Student: The target is SaV-like, perhaps only one domain of the full protein, and the binder is a nanobody, with each chain numbered straight through from its first residue. Which designs bind, and how well, is inferred here from computed structures; nothing was tested in the lab.
Target sequence: MSGGHFNYKQIVLLDMADDIGSAIFNNDSTEKDMFGDNIGNRYSPETIAEFEKAVKALKLAYVYAQRIDWLLSGDDGEDSFHKRLQAQLGELK
Starting nanobody, the first parent sequence: QVQLQESGGGSVQAGGSLKLSCAASGRTDDIYLMGWFRQAPGQDREFVATITLLGRTYYADSVKGRFTISRDNAKNTGYLQMNSLKPEDTAVYYCAAGGLFLDIPGLKYDYWGQGTQVTVSS

The two are predicted to dock like this:
């Protein structure tokens, strides 16, 4: 069961969050890509902390977009929308 | 609640291959991350690999190029293909799973299996 109101574009938010998460994971890696460049960017801890905030923000945006998509598509009613939204927001703790 | 069941462990000679499976049951629609960790006797548990719902993969440096993580979302099952096994890969391997807001590749996964032994003889 899925929505479709946004043509599923909200998944891009999660994909961007995954992509930034990969950059965080690889930041200190010494591995080289096929061109001989480090895959790790070696950003400072302060910069990485901002990346972590961005991942949270994108995932939060995805949760709201997904819940609203289901509501606007008729796949949820208002009661189940609020219940599911609060459950997912509670996971941020 | 999510329950995780590992299978596929065993003994193999160095250079061999094994494929681990992790079947999830229960409230599996909450699973965003599936991962594998391992613990050798006298060592801390270490990260091996993780995969997101969208298929993005992360590997420990010690296993890159030799291990491949995958998942079948329709079956709620994760897999770890282990090739070119070395004696230092000997450990108990644990499947883990977590929700959307867990750090990648943190050790704070919500759900853990009981572990499956992998033994690589020289």
């Amino acid at each position: 069961m899925s929505g479709g109101h946004f043509n599923y574009k909200q998944i891009v938010l999660l994909d961007m969050a995954d992509d930034i998460g990969s950059a965080i994971f690889n930041n200190d890696s010494t591995e080289k890509d096929m061109f001989g460049d480090n895959i790790g960017n070696r950003y400072s801890p302060e910069t990485i902390a901002e990346f972590e905030k961005a991942v949270k923000a994108l995932k939060l945006a995805y949760v709201y977009a997904q819940r609203i998509d289901w509501l606007l598509s008729g796949d949820d009613g208002e009661d189940s929308f609020h219940k599911r939204l609060q459950a997912q927001l509670g996971e941020l703790k | 609640q999510v329950q995780l069941q590992e299978s596929g462990g065993g003994s193999v000679q160095a250079g061999g291959s094994l494929k681990l499976s992790c079947a999830a049951s229960g409230r599996t629609d909450d699973i965003y991350l599936m991962g594998w960790f391992r613990q050798a006797p006298g060592q801390d548990r270490e990260f091996v690999a993780t995969i997101t719902l969208l298929g993005r993969t992360y590997y420990a440096d010690s296993v890159k190029g030799r291990f491949t993580i995958s998942r079948d979302n329709a079956k709620n099952t994760g897999y770890l293909q282990m090739n070119s096994l070395k004696p230092e890969d000997t450990a108990v391997y644990y499947c883990a799973a977590g929700g959307l807001f867990l750090d990648i590749p943190g050790l704070k996964y919500d759900y853990w299996g009981q572990g499956t032994q992998v033994t690589v003889s020289s």

Student: The first variant has one swap in CDR3, Leu102 to Phe. In the parent sequence, Leu102 only grazes the target's Lys59. What does a larger aromatic do there?

Tutor: It is predicted to bind more weakly, and the model no longer settles on a placement it trusts. Leu102 has little contact to improve, so the extra bulk may simply be hard to accommodate.

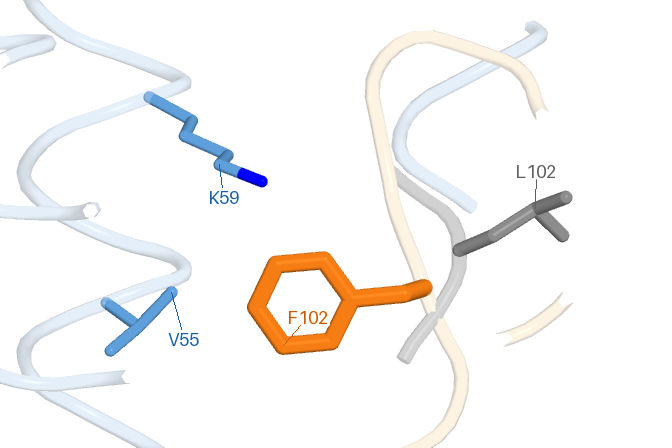
Close-up of Leu102 to Phe in the binder, with the target's Val55 and Lys59. The close-ups each come from a single predicted structure, whose polar contacts are dashed; the text goes by what most predictions agree on, which may be fewer bonds.

Student: Next, three swaps together: Thr52 to Tyr and Leu54 to Phe in CDR2, and Phe101 to Ile in CDR3. Thr52 hydrogen-bonds to the target's Asp18, Leu54 packs against its Ile11, Leu14 and Asp15, and Phe101 lies against Lys59, Val63, Glu91 and Leu92.

Tutor: This variant is predicted to bind much more weakly than the parent sequence, again without a reliable pose. All three residues were in real contact, and each changes size or shape, which probably disturbs the fit. Which swap matters most can't be told.

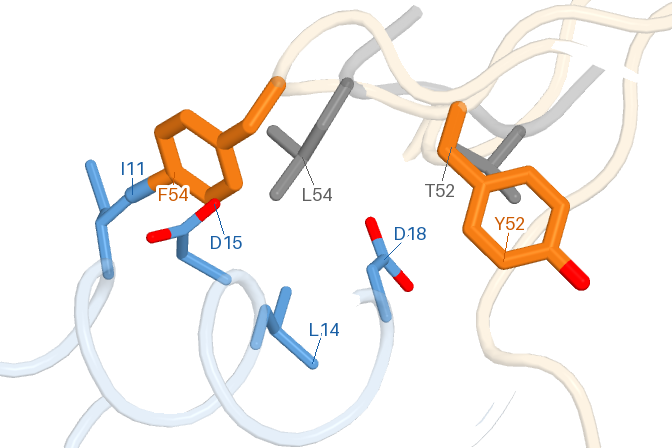
Close-up of Thr52 to Tyr and Leu54 to Phe in the binder, with the target's Ile11, Leu14, Asp15 and Asp18.

Student: Now a single swap in CDR2, Tyr58 to Asp. Tyr58 packs on the target's Ser22 and Phe25, and its side chain hydrogen-bonds to the backbone of Asp18.

Tutor: Binding is predicted to be much weaker, with no dependable pose. Asp loses the aromatic ring that lay on Phe25 and brings a negative charge close to the target's own Asp18, a likely source of repulsion.

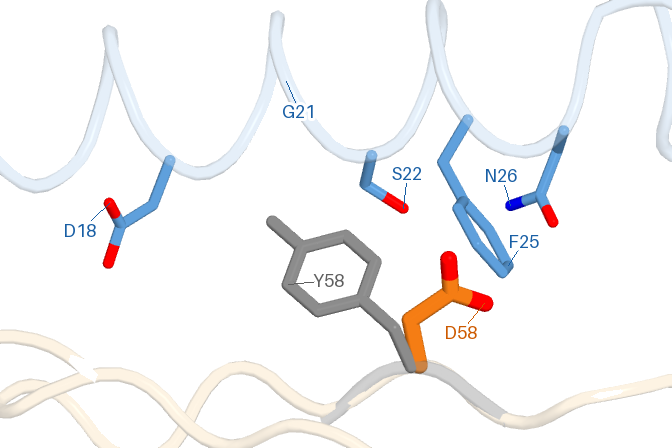
Tyr58 to Asp, laid onto the earlier design's pose, with the target's Asp18, Gly21, Ser22, Phe25 and Asn26.

Student: The next variant combines Tyr32 to Lys in CDR1 with Phe101 to Gln and Leu102 to Gly in CDR3. Tyr32 packs on the target's Leu14 and hydrogen-bonds to Asp18; Phe101 and Leu102 still make the contacts we described.

Tutor: Much weaker binding is predicted, and the pose can't be trusted. Two aromatic side chains give way to polar ones, which probably costs greasy contact, though the swaps can't be judged separately.

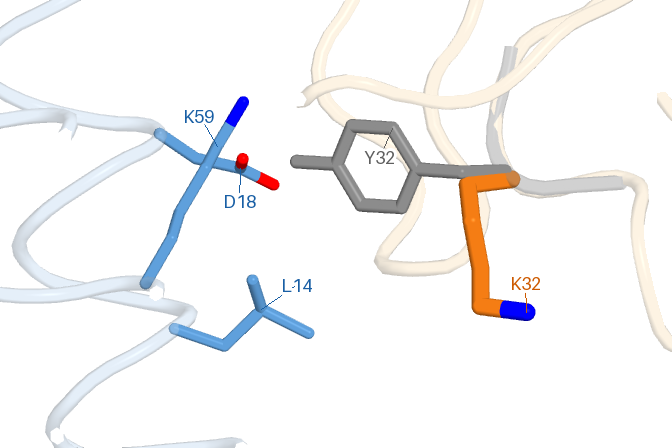
Tyr32 to Lys, laid onto the earlier design's pose, with the target's Leu14, Asp18 and Lys59.

Student: What if position 101 stays aromatic? This variant has Phe101 to Trp, Leu102 to Ile and Tyr58 to Leu. Tyr58 is the residue on Ser22 and Phe25, and Phe101 the one on Lys59, Val63, Glu91 and Leu92.

Tutor: It too is predicted to bind much more weakly than the parent sequence, with no confident placement. Trp may be too large for Phe's site, and Leu58 has no aromatic ring to offer Phe25, but the blame can't be divided.

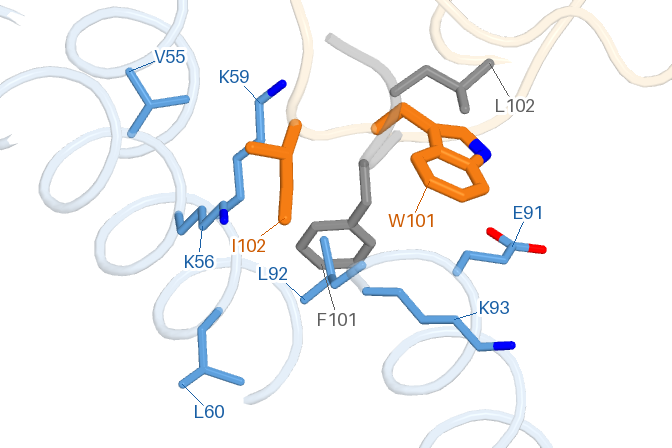
Close-up of Phe101 to Trp and Leu102 to Ile in the binder, with target residues including Lys59, Glu91 and Leu92.

Student: Position 58 again, by itself: Tyr58 to Phe. That removes only the hydroxyl, and with it the hydrogen bond to the backbone of the target's Asp18.

Tutor: This one is predicted to bind more tightly, so Phe58 is carried into the new parent sequence. The hydrogen bond goes, but the ring still packs on Ser22 and Phe25 and now reaches Gly21. A fully nonpolar ring seems to suit this patch better than one with a polar group to satisfy.

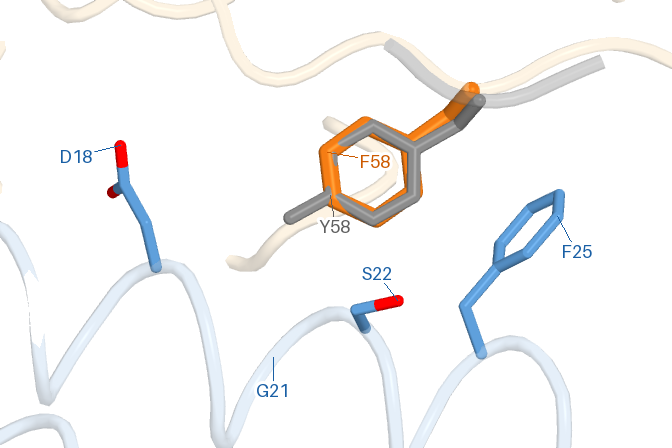
Close-up of Tyr58 to Phe in the binder, with the target's Asp18, Gly21, Ser22 and Phe25.

Student: From that parent, consider Phe58 to Leu, Tyr59 to Phe and Gly99 to Asn. Phe58 packs on Gly21, Ser22 and Phe25, while Tyr59 just brushes Phe25 and Gly99 just brushes Glu91.

Tutor: The prediction is much weaker binding, and no pose stands out. Since Phe58 has by far the most contact of the three, losing its ring is a plausible cause, but not an isolated one.

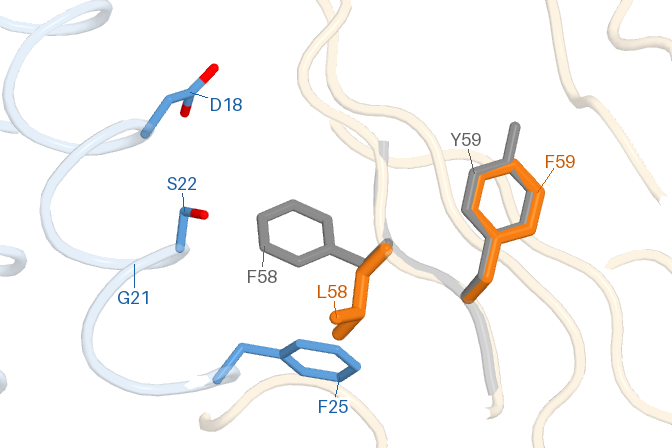
Phe58 to Leu and Tyr59 to Phe, laid onto the earlier design's pose, with the target's Asp18, Gly21, Ser22 and Phe25.

Student: Another trio: Phe58 to Leu again, Tyr59 to Gln, and Leu100 to Ile in CDR3. Leu100 packs on the target's Lys59 and hydrogen-bonds to it through its own backbone.

Tutor: Once more, binding is predicted to be much weaker than the parent sequence's, without a trustworthy pose. Leu58 recurs, which fits a need for an aromatic ring there, though the other two swaps may contribute.

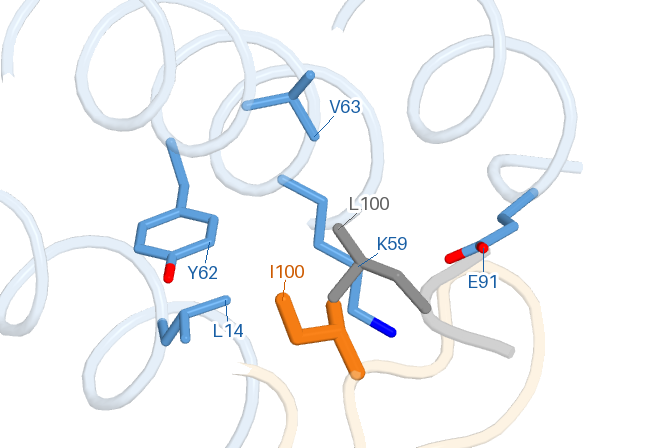
Close-up of Leu100 to Ile in the binder, with the target's Leu14, Lys59, Tyr62, Val63 and Glu91.

Student: Now Asp30 to Gly in CDR1, with Pro105 to Arg and Gly106 to Ser in CDR3. Asp30 sits near the target's Glu91, negative beside negative. Pro105 packs on Phe25, and Gly106 touches nothing steadily.

Tutor: Tighter binding is predicted, and all three swaps join the parent sequence. Arg105 keeps the packing on Phe25 and adds a hydrogen bond to its backbone, while Gly30 removes a likely repulsion. Either could help; the variant doesn't separate them.

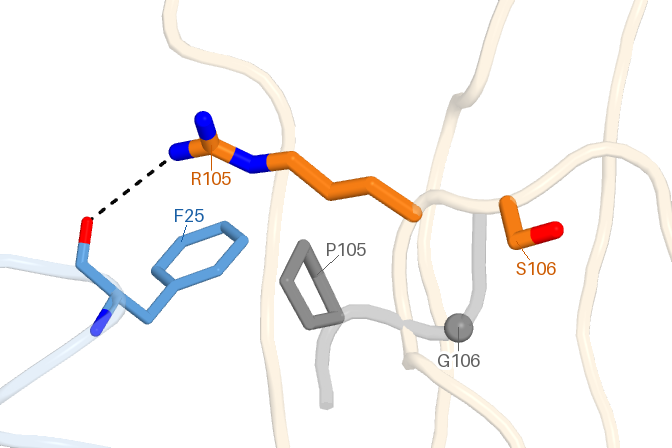
Close-up of Pro105 to Arg and Gly106 to Ser in the binder, with the target's Phe25.

Student: The next three swaps lie away from the target: Leu33 to Ala in CDR1, and Gly98 to Ala and Asp103 to Asn in CDR3. None of the old residues makes a steady contact.

Tutor: This variant is predicted to bind more weakly than the parent sequence. The new residues make no steady contacts either, and elsewhere a few are even gained, such as Arg56 pairing with Asp15. The contacts don't explain the result.

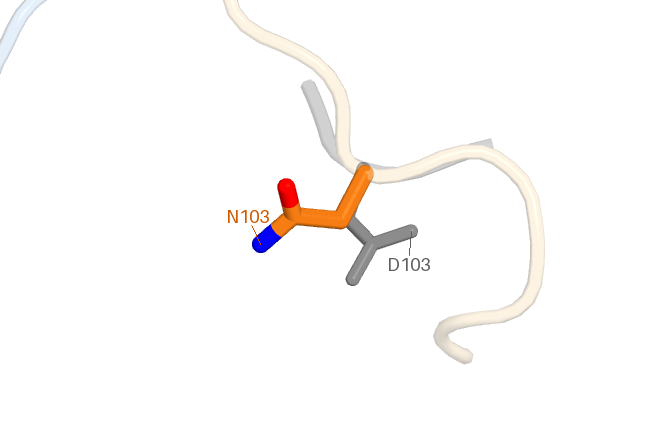
Close-up of Asp103 to Asn in the binder, with no target residue near enough to be drawn.

Student: Next come Arg56 to Tyr in CDR2, and Leu102 to Lys and Ile104 to Leu in CDR3. Arg56 packs on the target's Asp18 and Asp19 and forms a salt bridge with Asp19. The other two have no steady contact in this parent.

Tutor: It is predicted to bind more tightly, so these swaps are kept too. Tyr56 gives up the salt bridge but packs on Asp15, Asp18 and Asp19 and hydrogen-bonds to Asp15. Tyr can offer both a ring and a polar group, which may suit this acidic stretch. Lys102 and Leu104 touch nothing steadily, yet their share is unknown.

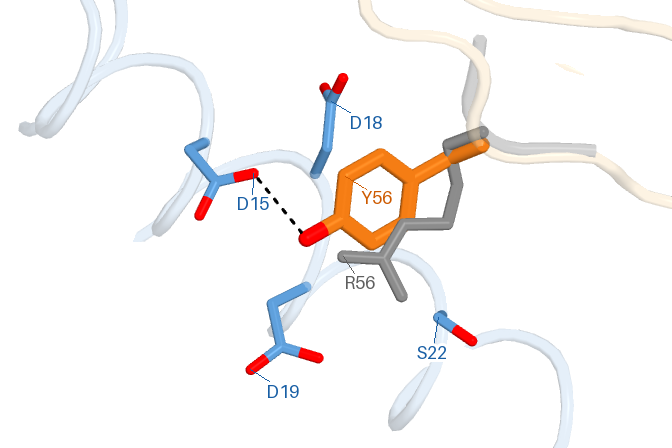
Close-up of Arg56 to Tyr in the binder, with the target's Asp15, Asp18, Asp19 and Ser22.

Student: Here is position 101 alone: Phe101 to Ala. The Phe still packs on Lys59, Val63, Glu91 and Leu92.

Tutor: Binding is predicted to be much weaker, and the confident pose disappears. With nothing else changed, the loss belongs to this swap: Ala is probably too small to replace the ring's contacts.

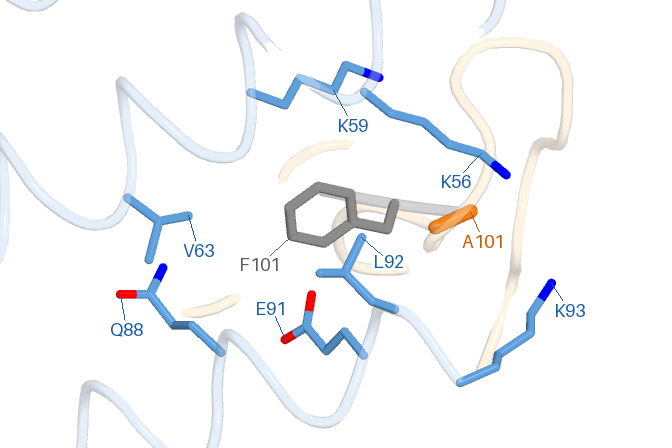
Phe101 to Ala, laid onto the earlier design's pose, with target residues including Lys59, Val63, Glu91 and Leu92.

Student: And Tyr32 to Lys alone? Tyr32 now packs on the target's Leu14, Asp18 and Lys59, and hydrogen-bonds to Asp18. A positive charge might like Asp18.

Tutor: Even so, much weaker binding is predicted, with no reliable pose. Lys lacks the aromatic ring and would put its charge near the target's positive Lys59, which may outweigh any attraction to Asp18.

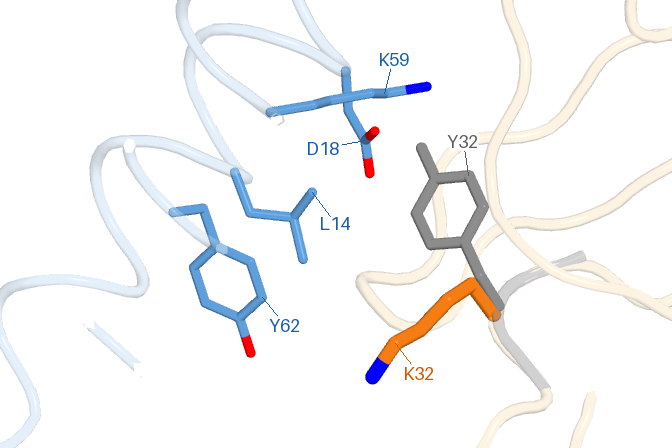
Tyr32 to Lys, laid onto the earlier design's pose, with the target's Leu14, Asp18, Lys59 and Tyr62.

Student: This variant has Tyr56 to Arg, restoring the original residue, plus Gly30 to Ser and Leu104 to Pro. Tyr56 is the one on Asp15, Asp18 and Asp19; the other two touch nothing steadily.

Tutor: The parent sequence stays ahead, as this variant is predicted to bind much more weakly. Arg56 regains its salt bridge with Asp19 but loses Asp15, and Tyr32 no longer packs on Lys59. That agrees with a preference for Tyr56, though Pro104 could also have disturbed the loop.

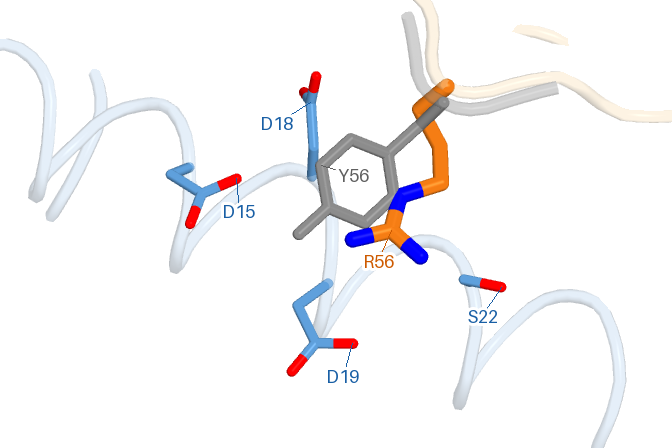
Close-up of Tyr56 to Arg in the binder, with the target's Asp15, Asp18, Asp19 and Ser22.

Student: Three contact residues change next: Leu54 to Trp, Tyr56 to Asn and Phe101 to Asn. Leu54 packs on Ile11, Leu14 and Asp15, and the other two hold the contacts already named.

Tutor: Much weaker binding is predicted, and the pose is unreliable. Asn is too small and polar to replace Phe101's packing, and that alone could be enough, given what Ala did there.

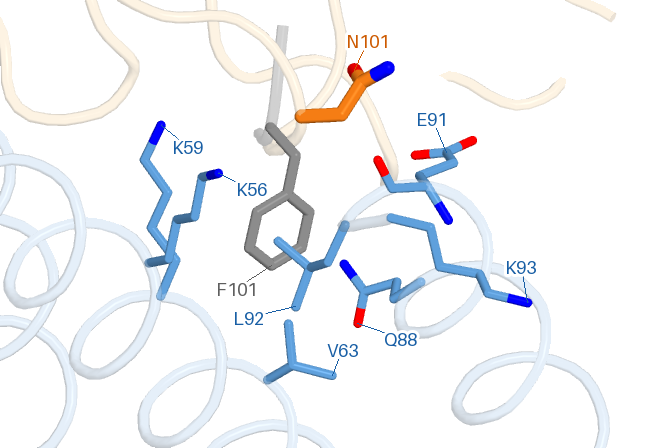
Close-up of Phe101 to Asn in the binder, with target residues including Lys59, Val63, Glu91 and Leu92.

Student: Now Tyr32 to Phe, Phe58 to Tyr and Arg105 to Glu. Tyr32 has its hydrogen bond to Asp18, Phe58 packs on Gly21, Ser22 and Phe25, and Arg105 packs on Phe25.

Tutor: It is predicted to bind much more weakly than the parent sequence. The whole pose shifts, and none of the three new residues keeps a steady contact. Glu105 adds negative charge facing an acidic target surface, a possible reason, but the swaps came together.

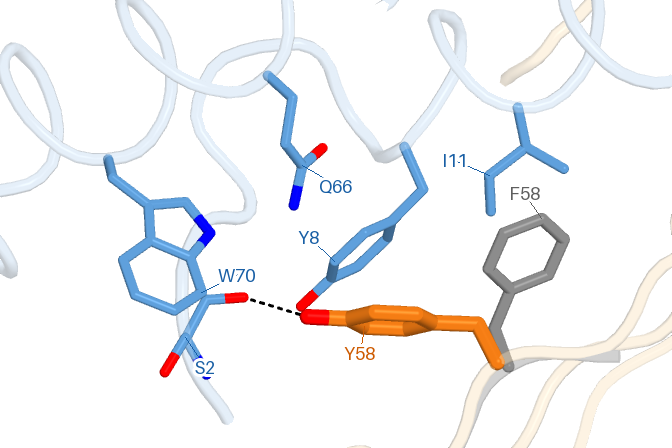
Close-up of Phe58 to Tyr, the old binder laid onto the new pose, with the target's Ser2, Tyr8, Ile11, Gln66 and Trp70.

Student: Last, Tyr56 to Phe, Phe58 to Gln and Tyr59 to Phe. Tyr56 hydrogen-bonds to Asp15 and packs on three Asp residues, Phe58 has its usual patch, and Tyr59 brushes Phe25.

Tutor: Again the prediction is much weaker binding. Phe56 keeps the packing but loses the hydrogen bond. Gln58 hydrogen-bonds to Ser22 and still touches Phe25, but no longer Gly21. Polar Gln is probably a poor stand-in for a ring, and the lost bond at 56 may add to the cost.

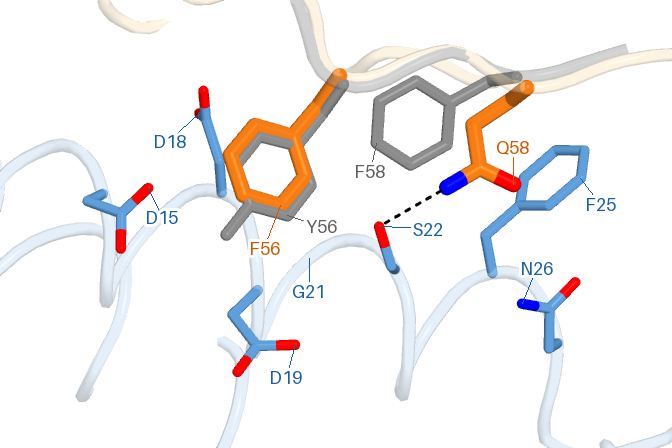
Close-up of Tyr56 to Phe and Phe58 to Gln in the binder, with target residues including Asp15, Ser22 and Phe25.

Student: So which design ends up best?

Tutor: The parent sequence carrying Gly30, Tyr56, Phe58, Lys102, Leu104, Arg105 and Ser106. It is predicted to bind far more tightly than the starting nanobody, with a confident pose.
Best design: QVQLQESGGGSVQAGGSLKLSCAASGRTDGIYLMGWFRQAPGQDREFVATITLLGYTFYADSVKGRFTISRDNAKNTGYLQMNSLKPEDTAVYYCAAGGLFKDLRSLKYDYWGQGTQVTVSS

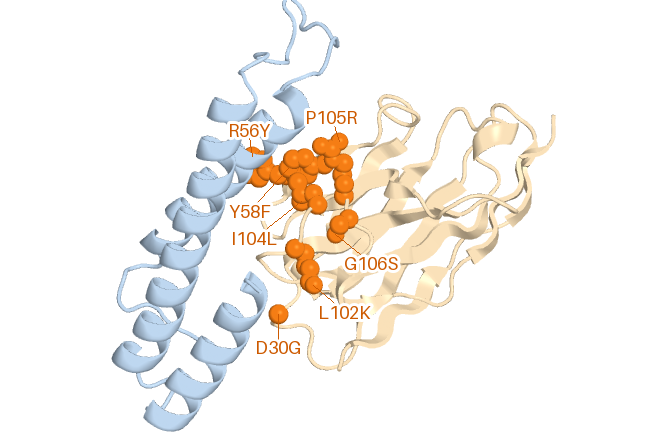
The whole complex, target in pale blue and binder in pale orange, with side chains that differ from the start as orange spheres.

Student: What does this target want from a binder, then?

Tutor: The predictions favor aromatic residues at a few key places. Position 101 needs Phe against Lys59, Val63, Glu91 and Leu92: Ala fails alone, and Ile, Gln, Trp and Asn all sit in losing combinations. Position 58 wants Phe over Gly21, Ser22 and Phe25; Tyr is second to it and Asp is clearly bad, while Leu and Gln appear only in losing combinations. Position 32 wants Tyr, which joins a ring to a hydrogen bond with Asp18, and Lys fails there even alone.

Other lessons are less certain. Tyr56 looks better than Arg beside Asp15, Asp18 and Asp19, and Arg105 looks good against Phe25, but both arrived with other swaps. Leu54 and Thr52 are best left alone, since their replacements appear only in losing groups. Avoid adding negative charge near the target's acidic residues, and avoid trading buried-looking rings for small or polar side chains. Finally, treat positions without contacts with care: swaps there can still lower predicted binding for reasons the contacts don't show.